Substitutions in a minibinder against a winged helix DNA-binding domain-containing protein

Target, an Actinomycetes winged helix DNA-binding domain-containing protein, or possibly one domain of it: MKVAAFLAGCDEAEFGTVAAQTSTSASVLSKAATALEDAGYVRVRKGHVGRRPRTWLCLTEEGRAAYSAHLRALEDLTALARTSTGATLEDS

Starting minibinder, 92 residues: SLSPAMRRLLRRRARRLRGMANPREAIAFAAQAPIEIAIQARAEGRPPSRRERAIMRELRRLGVRMYRALEAGNREEFRRLQREFVEFLESQ

Structure prediction before any mutation:
Amino acid sequence: MKVAAFLAGCDEAEFGTVAAQTSTSASVLSKAATALEDAGYVRVRKGHVGRRPRTWLCLTEEGRAAYSAHLRALEDLTALARTSTGATLEDS
Amino acid sequence: SLSPAMRRLLRRRARRLRGMANPREAIAFAAQAPIEIAIQARAEGRPPSRRERAIMRELRRLGVRMYRALEAGNREEFRRLQREFVEFLESQ
Repeated sequence: MKVAAFLAGCDEAEFGTVAAQTSTSASVLSKAATALEDAGYVRVRKGHVGRRPRTWLCLTEEGRAAYSAHLRALEDLTALARTSTGATLEDS
Repeated sequence: SLSPAMRRLLRRRARRLRGMANPREAIAFAAQAPIEIAIQARAEGRPPSRRERAIMRELRRLGVRMYRALEAGNREEFRRLQREFVEFLESQ
């Protein structure tokens, strides 16, 4: 999973852009972002472009620390979030 | 006021972390703990409680300190922080 790598390369990224660039479905990315935000590794900013709700994601200081030293750890955290909520995400 | 499942989660993670000799594995495992707590709370049908968020914040703080100790090559400080992390989990 390259969500953390993508976010590490920018200050902030729009949700749809992250989903497209990481080939992650909106449902899977939404659940992962919620778990990472709850855990304090991702910050979520909500707003609008016109009448369309839009969501932006960025890594927190702690999330950047985890990514910078331990890519596998951050990727494992994302995969684990999917697996632990996984009765509701992807089965496999 | 932690649920039994949450207490078991914290105790299991403490036991696993205590036994980890490889620093990179230990910090990767430690960094997962806030996510596991968030996932467990959501599996119980609720967002993390105020107490759970405080626990997650302290775990993130300790994790960053473990990361910094690893970067500095300070093995003694890393192992002290690893024990502190374990003891914090056990005290909840």

The site spans two helical stretches of the target. One carries L36, D38 and A39 and runs into a loop at G40 and Y41, while the other carries E62, A65, A69 and R72. The surface thus mixes small nonpolar side chains and a tyrosine with charged groups. All structures and effects on binding here come from a structure prediction model, so they are presumably sensible estimates, but none has been measured.

In the starting design, binder helix 2 lays A31, P34, I35, A38 and R42 along the first stretch and its loop. Binder helix 3 reaches across both stretches with M56, R60, V64 and Y67. Each variant is made from the best design so far and compared with it.

1. A38->L, in binder helix 2, comes out far behind in the prediction. The alanine rests against target D38, whereas with leucine the binder has no reliable placement on the target. A methyl group probably fills the available space, and a longer, branched side chain would hold the two helices apart. The starting design stays.

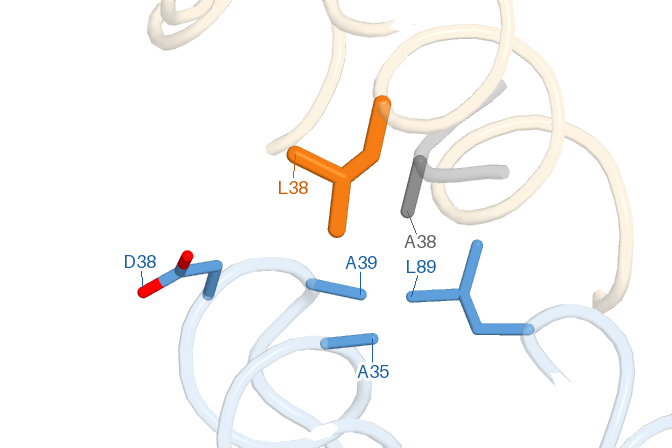
Binder A38->L beside target A35, D38, A39 and L89, with the old side chain in gray, the new one in orange and target residues in blue. Throughout, dashed lines are the polar contacts of just the one model drawn; the text counts only contacts that most of the models share.

2. I39->E in binder helix 2 and M56->I in helix 3 are together predicted to be beneficial. Binder I39 only grazes target A35, while the glutamate settles against it. At binder position 56, contact moves from target D38 to A39, and elsewhere binder R42 gains contact with target T34. An alanine is plausibly a better neighbour than an aspartate for a nonpolar side chain, but the contributions of the two substitutions cannot be separated. Both are carried forward.

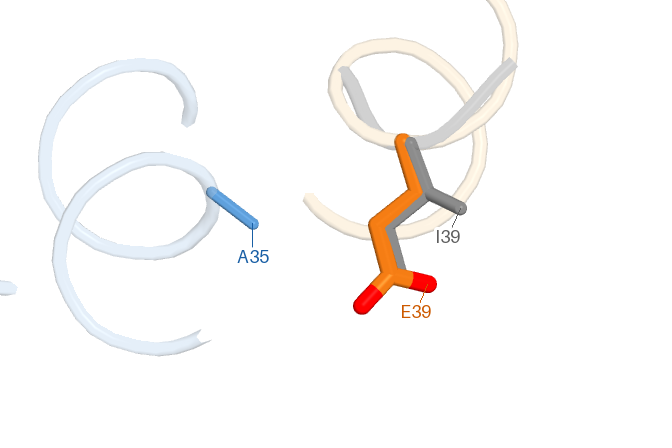
Binder I39->E beside target A35, with the old binder overlaid on the new pose.

3. With E25->Q in binder helix 2 and R51->E in helix 3, the modelled interface improves. Binder E25 makes only marginal contact with target A73 and L77, whereas Q25 forms a hydrogen bond to the backbone of target A73. An amide can donate such a bond where a carboxylate cannot, and the change also removes a negative charge near target D76. Binder position 51 has no lasting target contact in either form, although an indirect contribution remains possible. Both substitutions are kept.

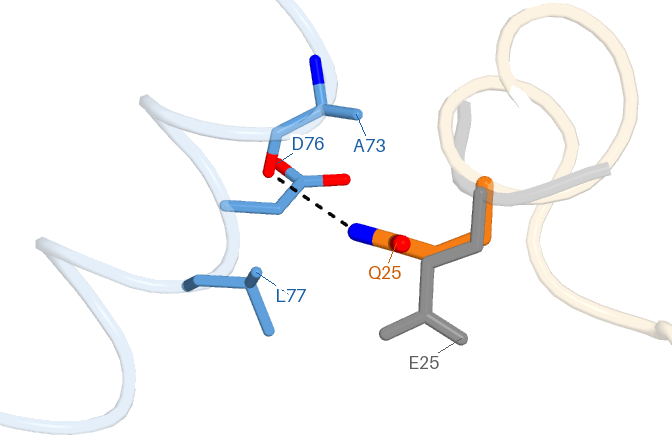
Binder E25->Q with target A73, D76 and L77.

4. A31->G and E39->V, both in binder helix 2, are predicted to be strongly deleterious as a pair. Glycine keeps the backbone hydrogen bond to target Y41 but loses the alanine's contact with target A66, and valine only brushes target A35. The hydrogen bonds from binder N22 to target D76 and from binder Q25 to target A73 also disappear. Both new residues favor helices less than those they replace, so helix 2 may sit less steadily, though neither can be blamed alone. The pair is dropped.

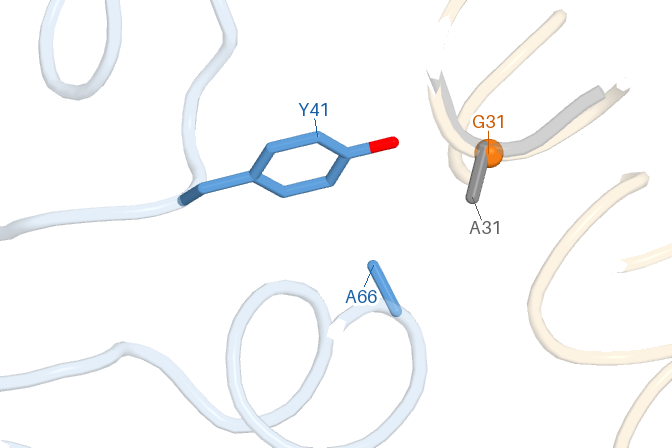
Binder A31->G with target Y41 and A66.

5. Combining R24->D and A28->K in binder helix 2 makes the modelled interface deteriorate sharply. Binder R24 forms salt bridges with target E75 and D76 while lying near the positive target R72. Aspartate reverses this arrangement, pairing with R72 but facing the like charge of D76. Binder K28 presses against target H70 and A73, which the alanine hardly reaches, and binder L70 gains contact with target R72. Repulsion at binder position 24 or crowding at 28 could outweigh these added contacts. Neither substitution is kept.

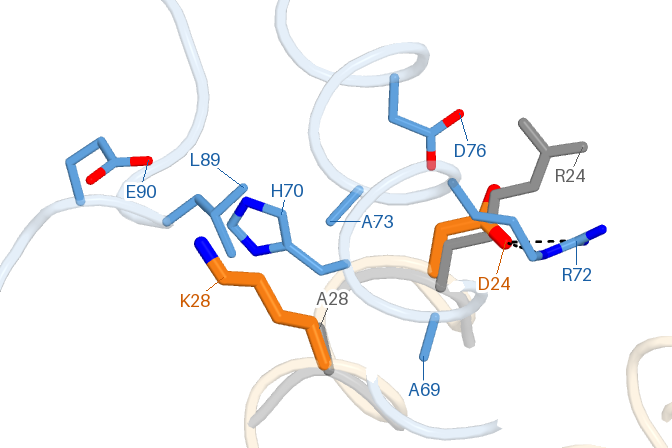
Binder R24->D and A28->K among target A69, H70, R72, A73 and D76.

6. A33->Q, in binder helix 2, comes out ahead in the prediction. Neither the alanine nor the glutamine makes a consistent contact with the target, so the contacts do not explain the gain. Q33 becomes part of the best design so far.

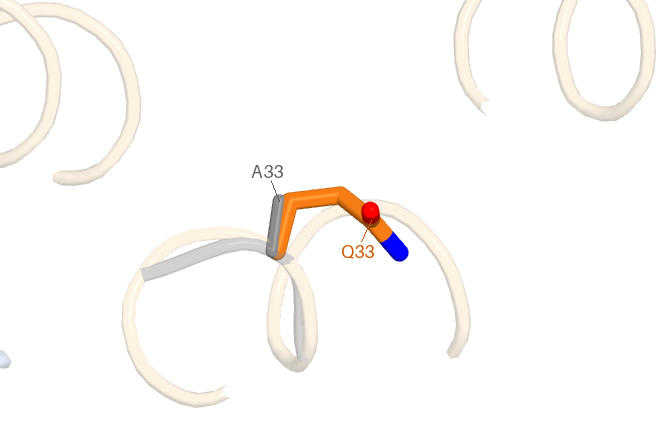
Binder A33->Q, with no target residue near enough to be drawn.

7. R24->E with P34->I, both in binder helix 2, falls far behind in the prediction. Beforehand, binder R24 pairs with target E75 and D76, and binder P34 nestles against target A39 and Y41. The variant has no dependable binding arrangement from which to read new contacts. Glutamate would bring negative charge to an acidic patch, and isoleucine would replace a compact ring with a bulkier branched group. Either could be responsible, and both are discarded.

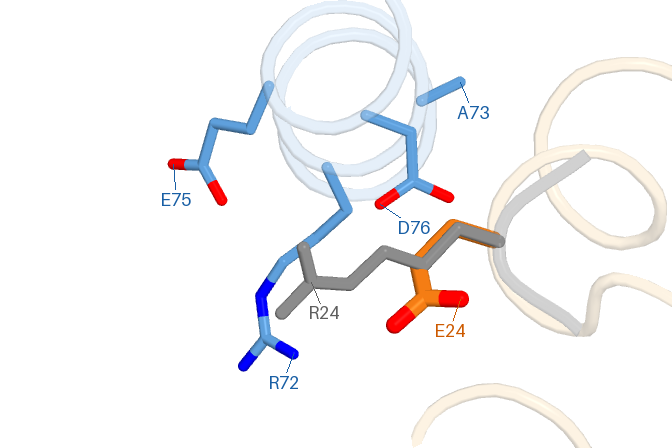
Binder R24->E near target R72, A73, E75 and D76, with the variant overlaid on the earlier design's pose.

8. N22->S, in the binder loop before helix 2, is predicted to be neutral. Asparagine forms a hydrogen bond to target D76, which the shorter serine scarcely reaches. That bond appears to contribute little, perhaps because water can readily satisfy polar groups at the edge of an interface. The best design so far keeps N22.

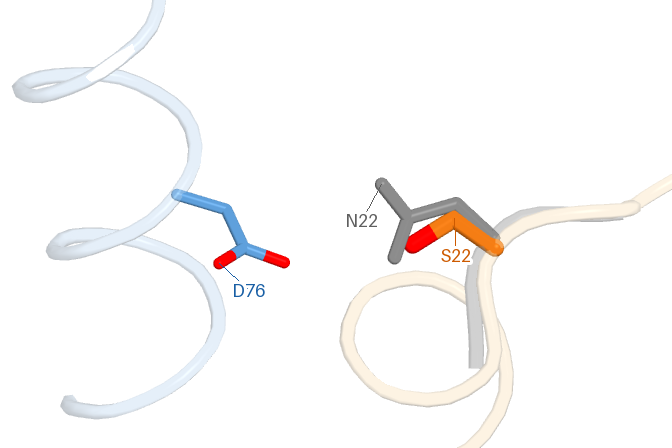
Binder N22->S beside target D76.

9. With R42->H in binder helix 2 and R60->T in helix 3, the modelled interface deteriorates greatly. Histidine touches target T34 and forms a hydrogen bond to target D38 in place of the arginine's salt bridge. Threonine retains a hydrogen bond to the backbone of target A39 and contact with target Y41 and E62, but loses target G40. Much of the contact pattern survives, which suggests that the charge or reach of at least one arginine matters on this acidic surface. Both arginines stay.

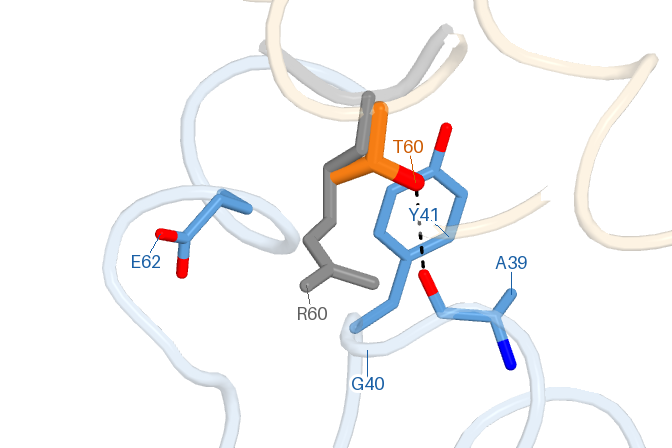
Binder R60->T with target A39, G40, Y41 and E62.

10. Q32->L, in binder helix 2, is predicted to be highly deleterious. Glutamine only skims target M1, yet with leucine the complex is no longer modelled with any certainty. So slight a contact does not account for so large an effect. Binder Q32 is retained.

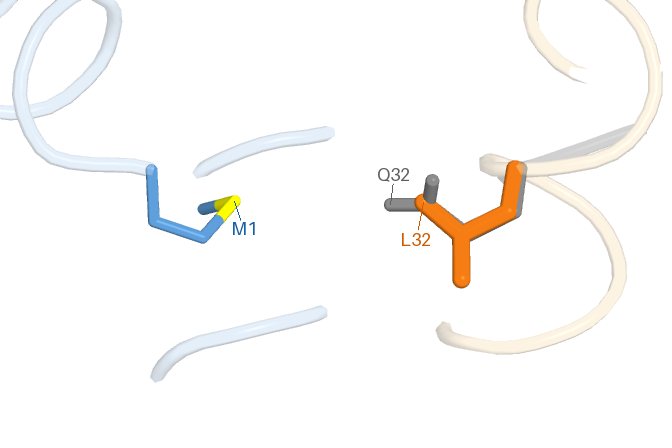
Binder Q32->L beside target M1.

11. P34->W, in binder helix 2, ends up far behind in the prediction. Proline sits against target A39 and Y41, whereas tryptophan lies against target L77 with the binder in a different pose. The large indole probably cannot fit where the proline does, so its new contact is best read as a sign of displacement. The variant is set aside.

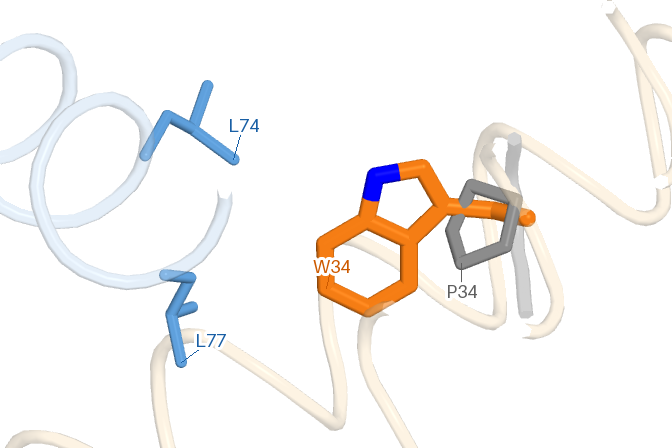
Binder P34->W near target L74 and L77, with the old binder overlaid on the new pose.

12. For P34->F, at the same binder position, the predicted effect is strongly deleterious. The proline's fit against target A39 and Y41 gives way to a complex with no well-defined arrangement. Aromatic rings can pack well against tyrosine when there is room, but this result and the tryptophan variant suggest there is little. The isoleucine in variant 7 fits that reading, although it is not tested alone. Binder P34 stays.

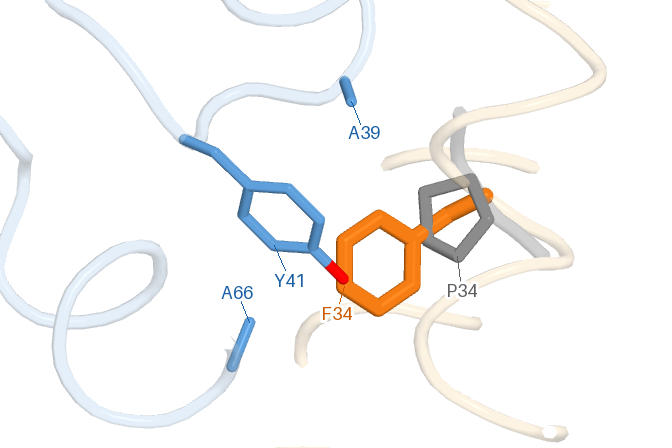
Binder P34->F near target A39, Y41 and A66, with the variant overlaid on the earlier design's pose.

13. I35->N, in binder helix 2, makes the modelled interface deteriorate severely. Isoleucine lies against target L36 and Y41, while the asparagine variant cannot be placed reliably. These leucine and tyrosine side chains offer a hydrophobic surface, where a polar amide would probably lose its water without finding adequate hydrogen bond partners. The isoleucine is kept.

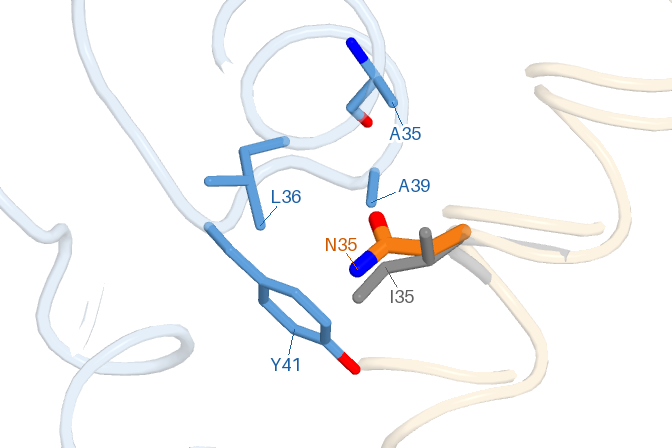
Binder I35->N near target A35, L36, A39 and Y41, with the variant overlaid on the earlier design's pose.

14. R60->L, in binder helix 3, comes out far behind in the prediction. Arginine forms a hydrogen bond to the backbone of target A39 and extends along target G40, Y41 and E62. With leucine, no trustworthy complex emerges. Its side chain can neither donate that bond nor complement the nearby glutamate, so nonpolar bulk alone seems insufficient. This shows that binder position 60 is sensitive by itself, while leaving open the share of binder R42 in variant 9. R60 remains.

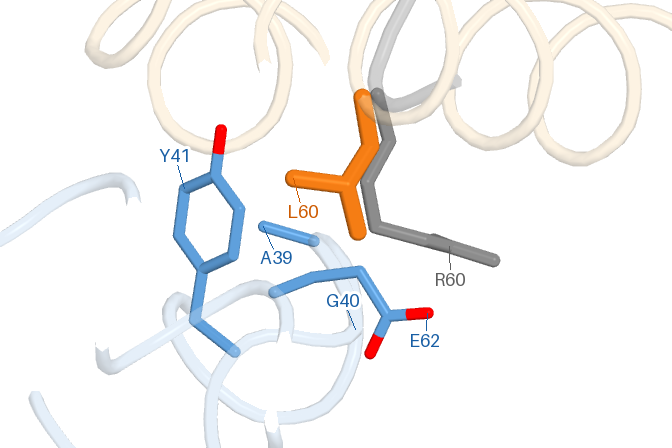
Binder R60->L near target A39, G40, Y41 and E62, with the variant overlaid on the earlier design's pose.

15. A38->K, in binder helix 2, is predicted to be severely deleterious. Alanine sits directly against target D38, and although lysine could in principle pair with that aspartate, the variant finds no settled position on the target. Leucine and lysine differ greatly in polarity yet fare alike here, which points to size as the likely limit. The alanine is retained.

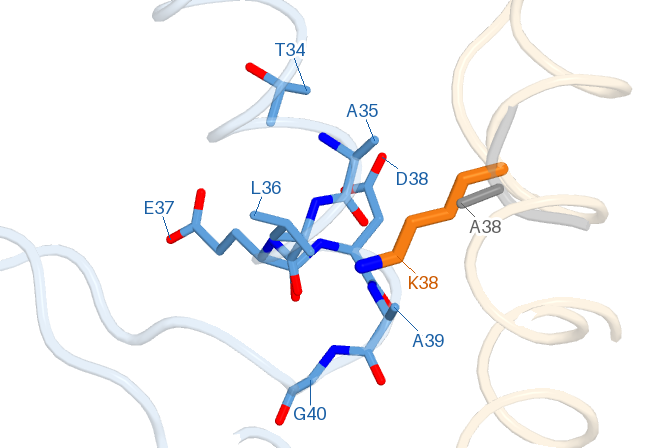
Binder A38->K beside target T34 through G40, with the variant overlaid on the earlier design's pose.

16. With I27->A, in binder helix 2, the modelled interface improves. Isoleucine rests on target A69, whereas alanine makes only glancing contact with it. The gain therefore comes with less direct contact. The smaller residue may let the surrounding surfaces meet more comfortably, or its strong helical preference may steady helix 2, but the contacts establish neither explanation. A27 is carried forward.

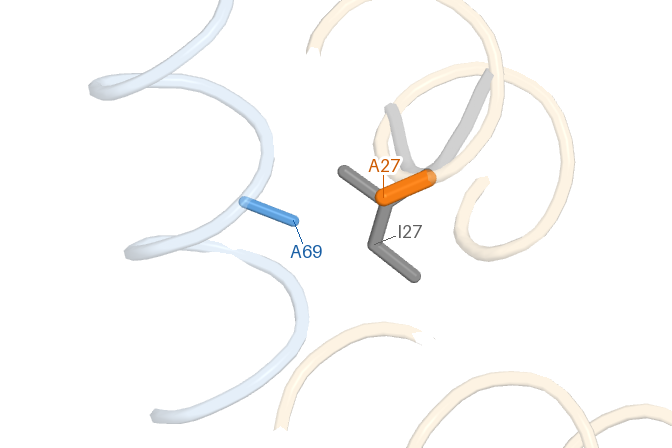
Binder I27->A beside target A69.

17. R24->A, in binder helix 2, comes out about level in the prediction. Alanine gives up the salt bridges to target E75 and D76 but touches target R72, A73 and D76, and it removes the positive charge next to R72. Lost attraction and relieved repulsion may roughly cancel. Losing the arginine is therefore unlikely to explain variants 5 and 7 by itself, which leaves the acidic replacements or their accompanying substitutions as likelier causes. The best design so far keeps R24.

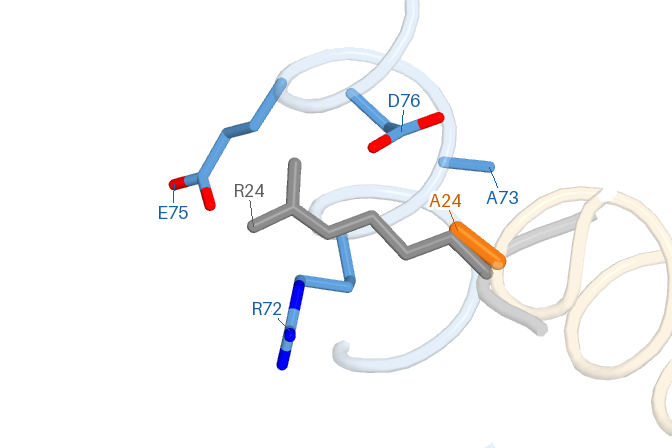
Binder R24->A with target R72, A73, E75 and D76.

The best design overall is variant 16, which carries E25->Q, I27->A, A33->Q, I39->E, R51->E and M56->I. It comes out far ahead of the starting design in the prediction, and its interface is modelled with confidence.

Final sequence: SLSPAMRRLLRRRARRLRGMANPRQAAAFAAQQPIEIAEQARAEGRPPSREERAIIRELRRLGVRMYRALEAGNREEFRRLQREFVEFLESQ

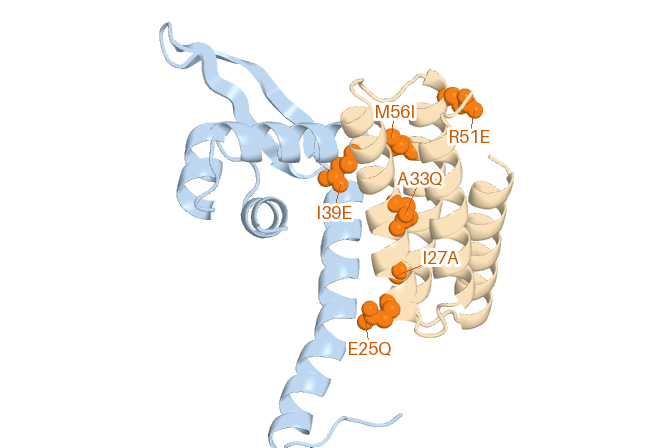
The whole final complex, with the target in pale blue, the binder in pale orange and side chains that differ from the start as orange spheres.

Against this target, the predictions favor a close fit between binder helix 2 and the target surface from L36 to Y41. That means a compact proline at binder position 34, a hydrophobic side chain such as isoleucine at 35, and a small alanine at 38. From helix 3, they favor a long, positive hydrogen bond donor at binder position 60, where arginine reaches the backbone of target A39 and lies against target E62. Single substitutions support each of these preferences, as well as glutamine at binder positions 32 and 33, for which the contacts offer no reason. Binder A31, which touches target A66 and bonds through its backbone to target Y41, and binder R42, which pairs with target D38, also look worth preserving, though that evidence comes from paired changes.

Around this core, the predictions favor a small residue at binder position 27, opposite target A69. They also favor binder E39 together with I56, against target A35 and A39, and binder Q25, which bonds to the backbone of target A73, together with binder E51. The polar contacts of binder N22 and R24 each appear dispensable. The changes to avoid are added bulk at binder positions 34 and 38, a polar residue such as asparagine at 35, and leucine at 32 or 60. With less certainty, the predictions also argue against an acid at binder position 24, lysine at 28, glycine at 31, valine at 39, histidine at 42 and threonine at 60.